Designing a nanobody against a Planctomycetota CxxH/CxxC protein

How does a binder hold on to a surface where acidic side chains lie beside oily ones? Covering nonpolar groups is generally favorable, but taking water away from a charge is costly unless a partner replaces it. The target, a CxxH/CxxC protein from Planctomycetota, poses this problem across a helix and nearby strands and loops.

Target sequence: MSKNLYVIIDGEVHPFHCQNDYTELDSIVTYANTEEHAMELATLYERGEIEPSDFHCRKCGGTHVVLQESGE

Starting nanobody sequence: EVQLQASGGGLVQAGGSLRLSCAASGSTGNIIIMAWYRQSPGKERELVAKSINRITLKADSVKGRFTISNDAAKNTVDLQMNSLKPEDTAVYYCNAEVSINGGSFGDREEVWGQGTQVTVSS

Folding the sequences together gives this model.
Amino acid sequence: MSKNLYVIIDGEVHPFHCQNDYTELDSIVTYANTEEHAMELATLYERGEIEPSDFHCRKCGGTHVVLQESGE
Amino acid sequence: EVQLQASGGGLVQAGGSLRLSCAASGSTGNIIIMAWYRQSPGKERELVAKSINRITLKADSVKGRFTISNDAAKNTVDLQMNSLKPEDTAVYYCNAEVSINGGSFGDREEVWGQGTQVTVSS
Repeated sequence: MSKNLYVIIDGEVHPFHCQNDYTELDSIVTYANTEEHAMELATLYERGEIEPSDFHCRKCGGTHVVLQESGE
Repeated sequence: EVQLQASGGGLVQAGGSLRLSCAASGSTGNIIIMAWYRQSPGKERELVAKSINRITLKADSVKGRFTISNDAAKNTVDLQMNSLKPEDTAVYYCNAEVSINGGSFGDREEVWGQGTQVTVSS
């Protein structure tokens, strides 16, 4: 199962790119199986059911704060 | 018991705008996701946009031009289509994913509305 990073900007799902600057946007990053899974994670976050956690990005070597399923 | 009625299609010049509307009736409290799909001649049906409350997803080909919005009070989902191109010509279908037995985890079925034709001439 291949997971990807998706960024949600003003409620809209987009692919996440490490080189992009998201710092001045209303955004949250997700680590998800599909775009629909990313939508579902964002919905859970808005309901207060999950919290962001650290994700080590193998593409850029940095750490991102993302929404993801437990045990990731 | 969820029924979907799509409206708003028509003929428009390239660069123009149209607004599609989809009204849901019946057991609308069971609707989890609402979406618009389209099918062009000779192509497979493709996702245009979908939403869960305020969270949305769009096909790359319509980003920046189309906006999906829903109104839970009216049980409607609209698709605002701006900067229309001839390649947007298609039959547009409203779709809902509806919860079975009140559960949300994997117990869903799809409901489709009738198609509405959008034709963009150059």

All structures and binding outcomes here are computed, not measured. Residues are numbered sequentially along each chain, without an antibody numbering scheme, and belong to the binder unless marked as the target's. The starting nanobody meets the target mostly through CDR2, the second of its three binding loops. Each round applies swaps to the working design, the best so far, and is judged against it.

Problem, round 1: Do Asn53Tyr and Lys58Asp, both in CDR2, improve complementarity with the target?

Solution: No, predicted binding worsens greatly. Asn53 only grazes target Thr43, while Lys58 forms a salt bridge with target Glu12. The variant cannot be placed reliably, so its contacts are unknown. Turning an attraction into a repulsion at 58 is a plausible cause, though the bulky tyrosine may contribute.

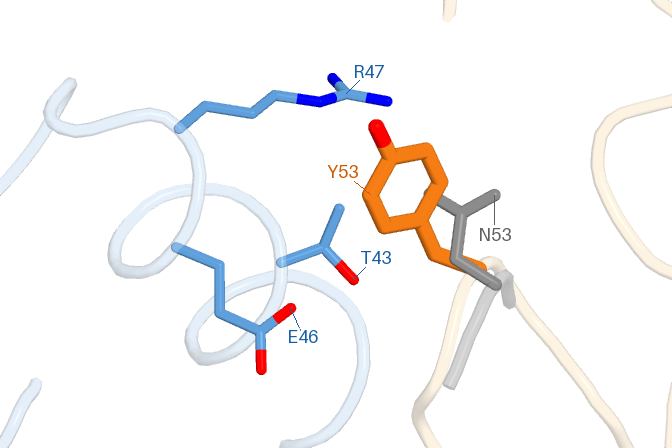
Asn53Tyr, overlaid on the earlier pose near target Thr43, Glu46 and Arg47, with the old side chain gray, the new one orange and target residues blue. In every panel, a dashed line is a polar contact in that particular model; some don't hold up in repeat predictions, and the text doesn't count them.

Problem, round 2: If Asn53Asp and the CDR3 swap Gly103Gln were adopted, would they be worth keeping?

Solution: Yes, predicted binding improves, and both enter the working design. Aspartate resembles asparagine in size, but its negative charge adds a salt bridge to target Arg47. Phe105 also settles against target Thr43. Position 103 has no lasting contact before or after, so the new charge pair seems the likelier contributor.

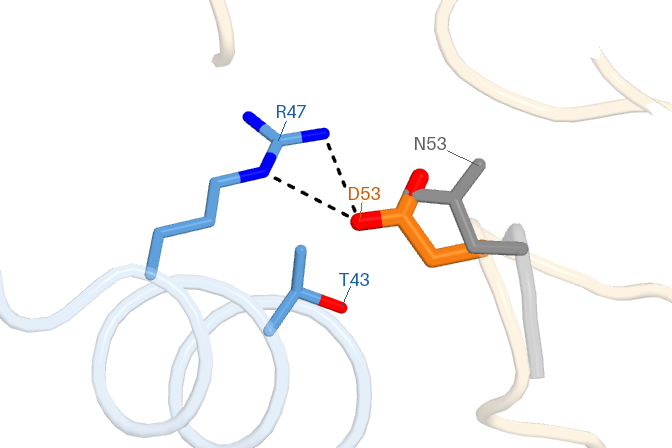
Asn53Asp beside target Thr43 and Arg47.

Problem, round 3: If the binder carried Ile52Leu in CDR2 and Phe105Tyr in CDR3, would it bind more strongly?

Solution: No, modelled binding stays about the same, and neither is kept. Leucine covers target Met39, Glu40 and Thr43 just as its isomer does. Tyr105 gives up phenylalanine's contacts with target Glu40, Thr43 and Leu44. Gains elsewhere, including a hydrogen bond from framework Lys63 to target His14, may offset that loss.

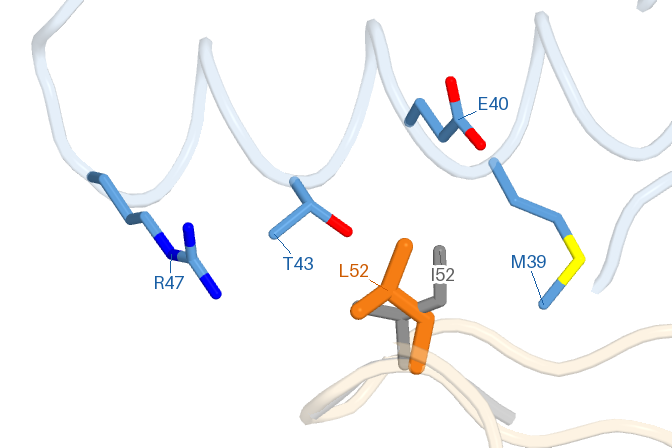
Ile52Leu among target Met39, Glu40, Thr43 and Arg47.

Problem, round 4: Do the CDR2 swaps Ile52Thr and Leu57Ile improve the fit at the interface?

Solution: No, computed binding falls sharply, and no dependable complex emerges. Both original residues touch target Met39, and Leu57 also lies against target Val13 and Glu35. Threonine brings a hydroxyl to a nonpolar position, while isoleucine branches closer to the backbone than leucine. Either could disturb the packing.

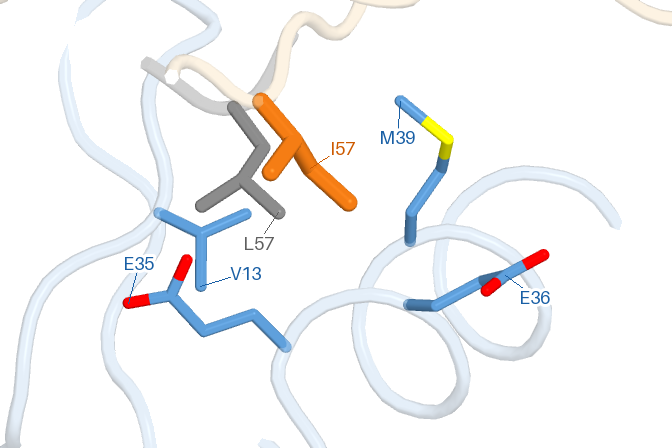
Leu57Ile with target Val13, Glu35, Glu36 and Met39.

Problem, round 5: Would Ile52Arg and Lys58Tyr be worth adopting for binding?

Solution: No, predicted binding declines steeply, leaving the binder's placement uncertain. Arginine puts a long, charged chain where isoleucine covers target Met39, and tyrosine cannot replace lysine's salt bridge to target Glu12. As in round 1, losing Lys58 is a suspect, but again it is not the only change.

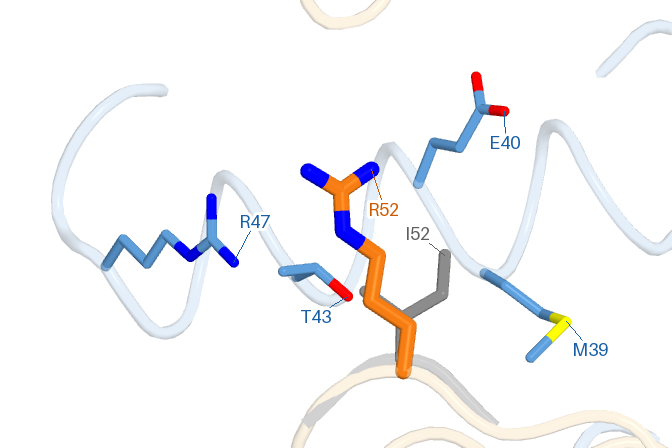
Ile52Arg, superimposed on the earlier pose, with target Met39, Glu40, Thr43 and Arg47.

Problem, round 6: With Ser51Gly in CDR2 and Glu97Pro in CDR3, would binding get stronger?

Solution: No, it is expected to weaken greatly, and no trustworthy arrangement is found. Ser51 only brushes target Met39, and Glu97 sits near the like-charged target Glu36, so lost contacts explain little. Glycine loosens a backbone and proline restricts it, which may alter the shape of the loops.

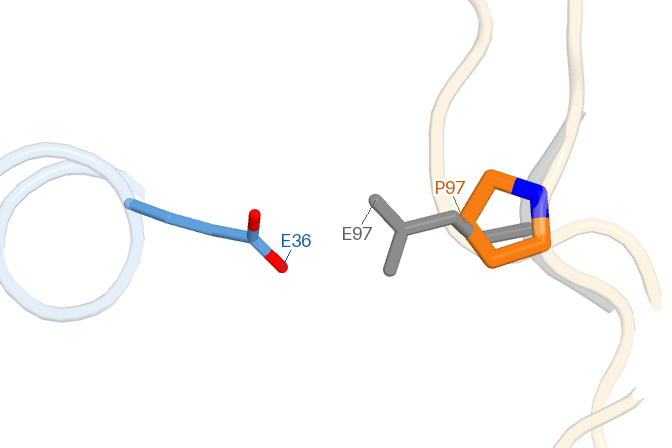
Glu97Pro, overlaid on the earlier pose near target Glu36.

Problem, round 7: Do Asp53Asn and the CDR3 swap Ser104Thr improve complementarity?

Solution: No, predicted binding worsens. Returning to neutral asparagine removes the salt bridge to target Arg47, leaving only faint contact with it and target Thr43. Serine and threonine at 104 both just skim that arginine. Together with round 2, this suggests that negative charge at 53 is useful.

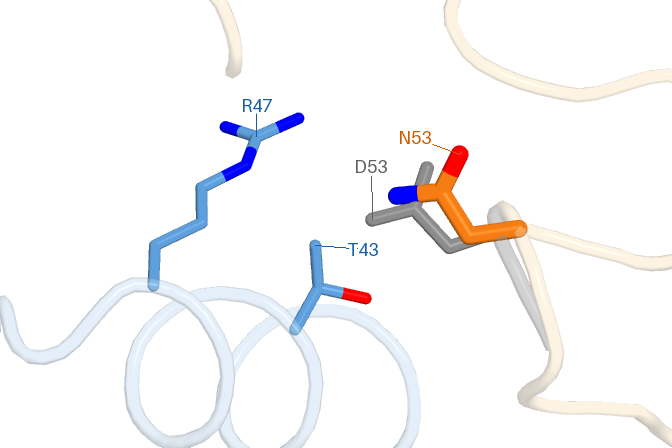
Asp53Asn next to target Thr43 and Arg47.

Problem, round 8: If Asp53Glu and Glu97Asn were adopted, would they deserve to stay?

Solution: Yes, computed binding improves, and both join the working design. The longer glutamate keeps the bridge to target Arg47 and also rests on target Thr43. Asn97 makes no steady contact, but removes a negative charge from beside target Glu36. Better reach, reduced repulsion or both could account for the gain.

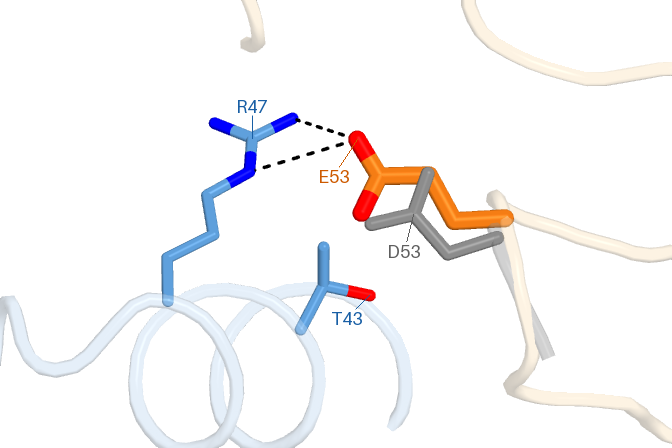
Asp53Glu with target Thr43 and Arg47.

Problem, round 9: If the binder carried Ile55Phe in CDR2 and Gly106Arg in CDR3, would its hold strengthen?

Solution: No, predicted binding is about level, so the working design stands. Ile55 touches target Gly11, Met39 and Ala42, and the aromatic ring extends this to target Ile8, Ile28, Thr43 and Glu46. Arg106 pairs with target Glu69. However, Glu53 loses its contacts with target Thr43 and Arg47, and Lys58 its packing against target Glu12, perhaps cancelling the gains.

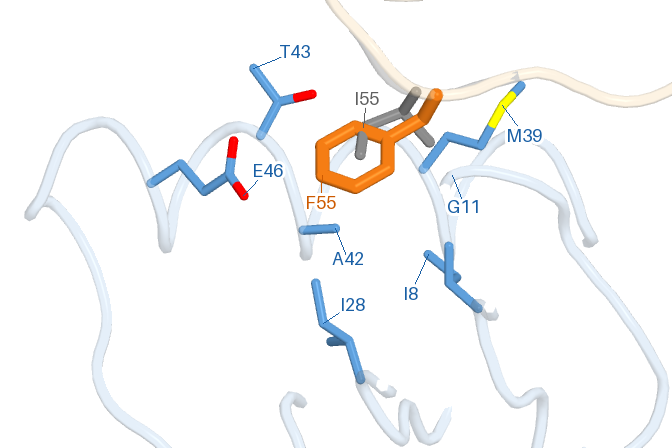
Ile55Phe among target Ile8, Gly11, Ile28, Met39 and Ala42.

Problem, round 10: Do Ile55Phe and Leu57Met make the interface more complementary?

Solution: Yes, modelled binding improves, and the working design takes both. Phe55 makes the same broad contacts as in round 9, this time with the Glu53 bridge intact. Flexible Met57 retains leucine's partners, target Val13, Glu35 and Met39, and Arg54 gains a salt bridge to target Asp26. The ring plausibly fills a largely nonpolar patch, though its share cannot be separated from methionine's.

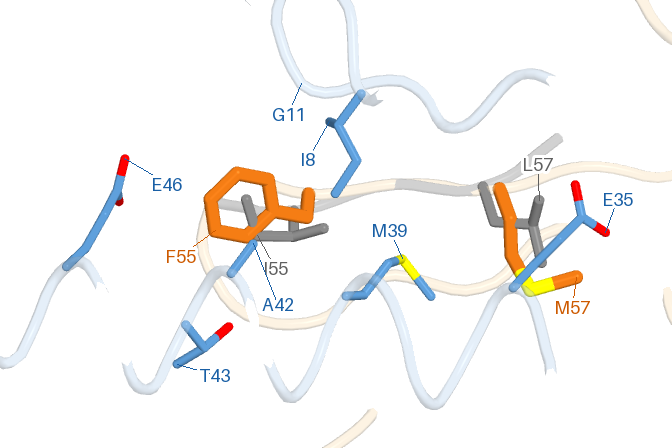
Ile55Phe and Leu57Met with target Ile8, Gly11, Glu35, Met39 and Ala42.

Problem, round 11: Would Phe55Tyr and Ser104Val be worth keeping?

Solution: No, predicted binding drops a long way. Tyr55 keeps most ring contacts and hydrogen-bonds to target Glu46, but leaves target Thr43. Val104 trades serine's hydrogen bond to target Arg47, present in this working design, for contact with target Glu40 and Leu44. Arg54 loses its bridge to target Asp26, and Glu53 ends up near the like-charged target Glu46. The new contacts apparently cannot repay the disrupted polar ones.

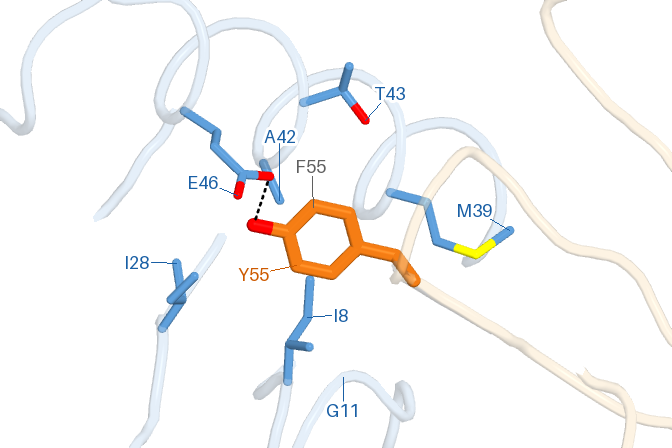
Phe55Tyr among target Ile8, Ile28, Met39, Thr43 and Glu46.

Problem, round 12: Would a binder carrying Phe55Val and Met57Leu bind more tightly?

Solution: No, it is predicted to bind far more weakly. Of the ring's partners, valine reaches only target Met39 and Ala42, and Arg54 again lets go of target Asp26. Leu57 touches the same residues as methionine, which points to the smaller side chain at 55 as the main cost.

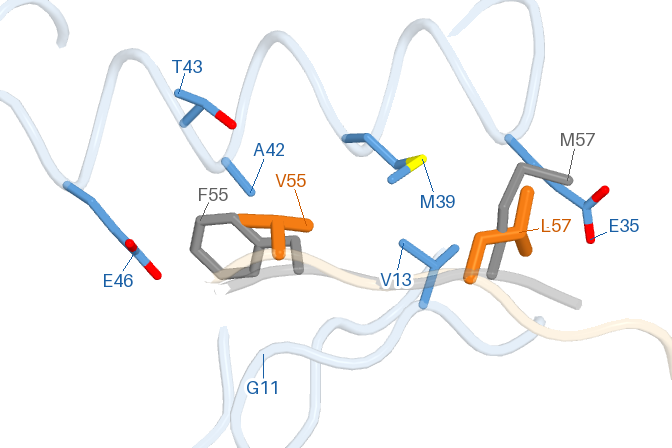
Phe55Val and Met57Leu with target Val13, Glu35, Met39 and Ala42.

Problem, round 13: Do Phe55Ile and the CDR3 swap Arg108His improve the match to the target?

Solution: No, computed binding is much worse. Isoleucine loses the ring's contacts with target Ile8, Gly11, Ile28 and Thr43. Histidine, shorter than arginine and mostly neutral, keeps neither of the salt bridges to target Glu36 and Glu40. Packing and charge pairing suffer together, so either may dominate.

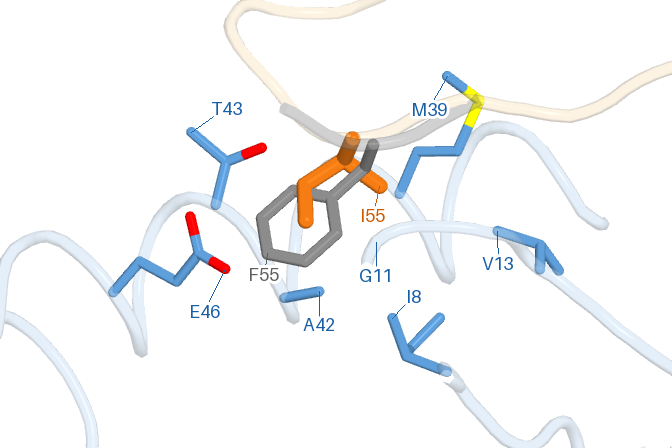
Phe55Ile near target Ile8, Gly11, Met39, Ala42 and Glu46.

Problem, round 14: If Phe105Tyr and Arg108Ser were adopted, would binding benefit?

Solution: No, predicted binding declines heavily. Tyr105 leaves target Glu40 and Thr43, but stays on target Leu44 and hydrogen-bonds to target Arg47. Ser108 loses both of arginine's salt bridges. Since the round 3 variant tolerates Phe105Tyr, the missing positive charge is the likelier cause.

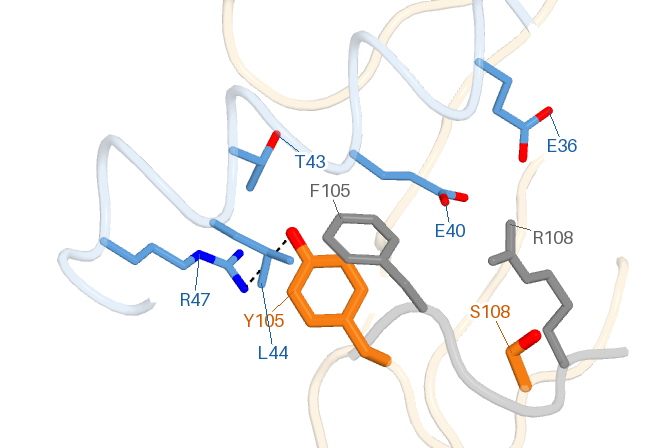
Phe105Tyr and Arg108Ser with target Glu36, Glu40, Thr43, Leu44 and Arg47.

Problem, round 15: If the binder carried Ile52Tyr and Phe55Leu, would binding strengthen?

Solution: No, modelled binding weakens drastically, with no convincing placement on the target. Tyrosine may be too large for the spot where Ile52 meets target Met39, and leucine probably covers less than the ring at 55. Without reliable new contacts, both explanations remain tentative.

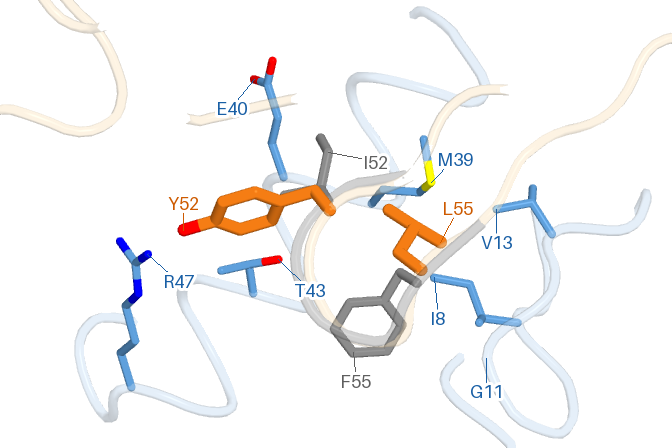
Phe55Leu and Ile52Tyr, laid over the earlier pose, near target Ile8, Gly11, Met39, Glu40 and Thr43.

Problem, round 16: Do Ile52Val and Ser104Ala improve complementarity at the interface?

Solution: No, predicted binding worsens greatly, small as the swaps are. Valine is one carbon smaller than isoleucine and still touches target Met39. Alanine lacks serine's hydroxyl and loses the hydrogen bond to target Arg47. That bond also disappears in round 11 and may matter, but the contacts do not fully explain so large a drop.

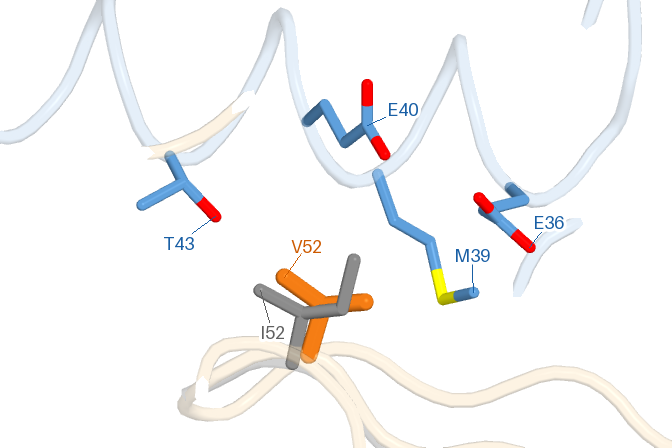
Ile52Val beside target Glu36, Met39, Glu40 and Thr43.

Problem, round 17: Would the neighboring CDR2 swaps Phe55Ser and Thr56Ala be worth adopting?

Solution: No, expected binding falls steeply, and the complex cannot be modelled with confidence. Small, polar serine is unlikely to replace the ring's packing. Thr56 makes backbone hydrogen bonds to target Gly11 and Val13. Alanine could in principle keep these, although it favors an extended backbone less than threonine does.

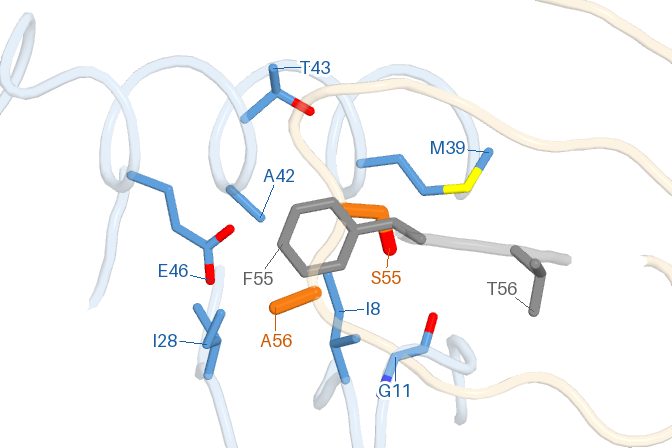
Phe55Ser and Thr56Ala, overlaid on the earlier pose, with target Ile8, Gly11, Ile28, Met39 and Ala42.

The best design overall is the one from round 10, which differs from the start by Asn53Glu, Ile55Phe, Leu57Met, Glu97Asn and Gly103Gln. It is predicted to bind far better than the starting nanobody, and its interface is modelled with confidence.

Final sequence: EVQLQASGGGLVQAGGSLRLSCAASGSTGNIIIMAWYRQSPGKERELVAKSIERFTMKADSVKGRFTISNDAAKNTVDLQMNSLKPEDTAVYYCNANVSINGQSFGDREEVWGQGTQVTVSS

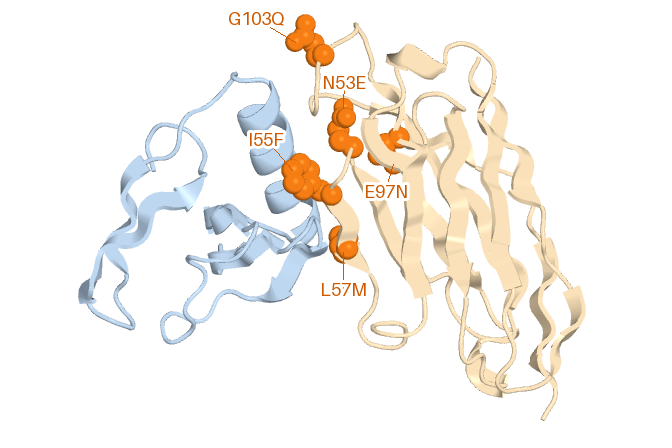
The whole final complex, with the target pale blue, the binder pale orange and side chains that differ from the start as orange spheres.

What, then, does this target want from a binder? The predictions favor a nonpolar CDR2 core around target Met39: isoleucine or perhaps leucine at 52, and phenylalanine at 55, reaching target Ile8 and Ile28, together with methionine at 57. Between the latter two, the Thr56 backbone pairs with the target's.

Around that core, they favor matched charges. An acid at 53 meets target Arg47, Lys50 meets target Glu36, Arg54 meets target Asp26 and Glu46, Lys58 meets target Glu12, and Arg108 spans target Glu36 and Glu40. In CDR3, the favored design also has a neutral residue at 97, a hydrogen-bonding serine at 104 and Phe105 against the helix.

They disfavor variants that shrink Phe55 or add a hydroxyl to it, put polar or bulky residues at 52, remove the positive charge at 58 or 108, or combine glycine at 51 with proline at 97. Because the swaps come in pairs, each preference for a single position remains an inference.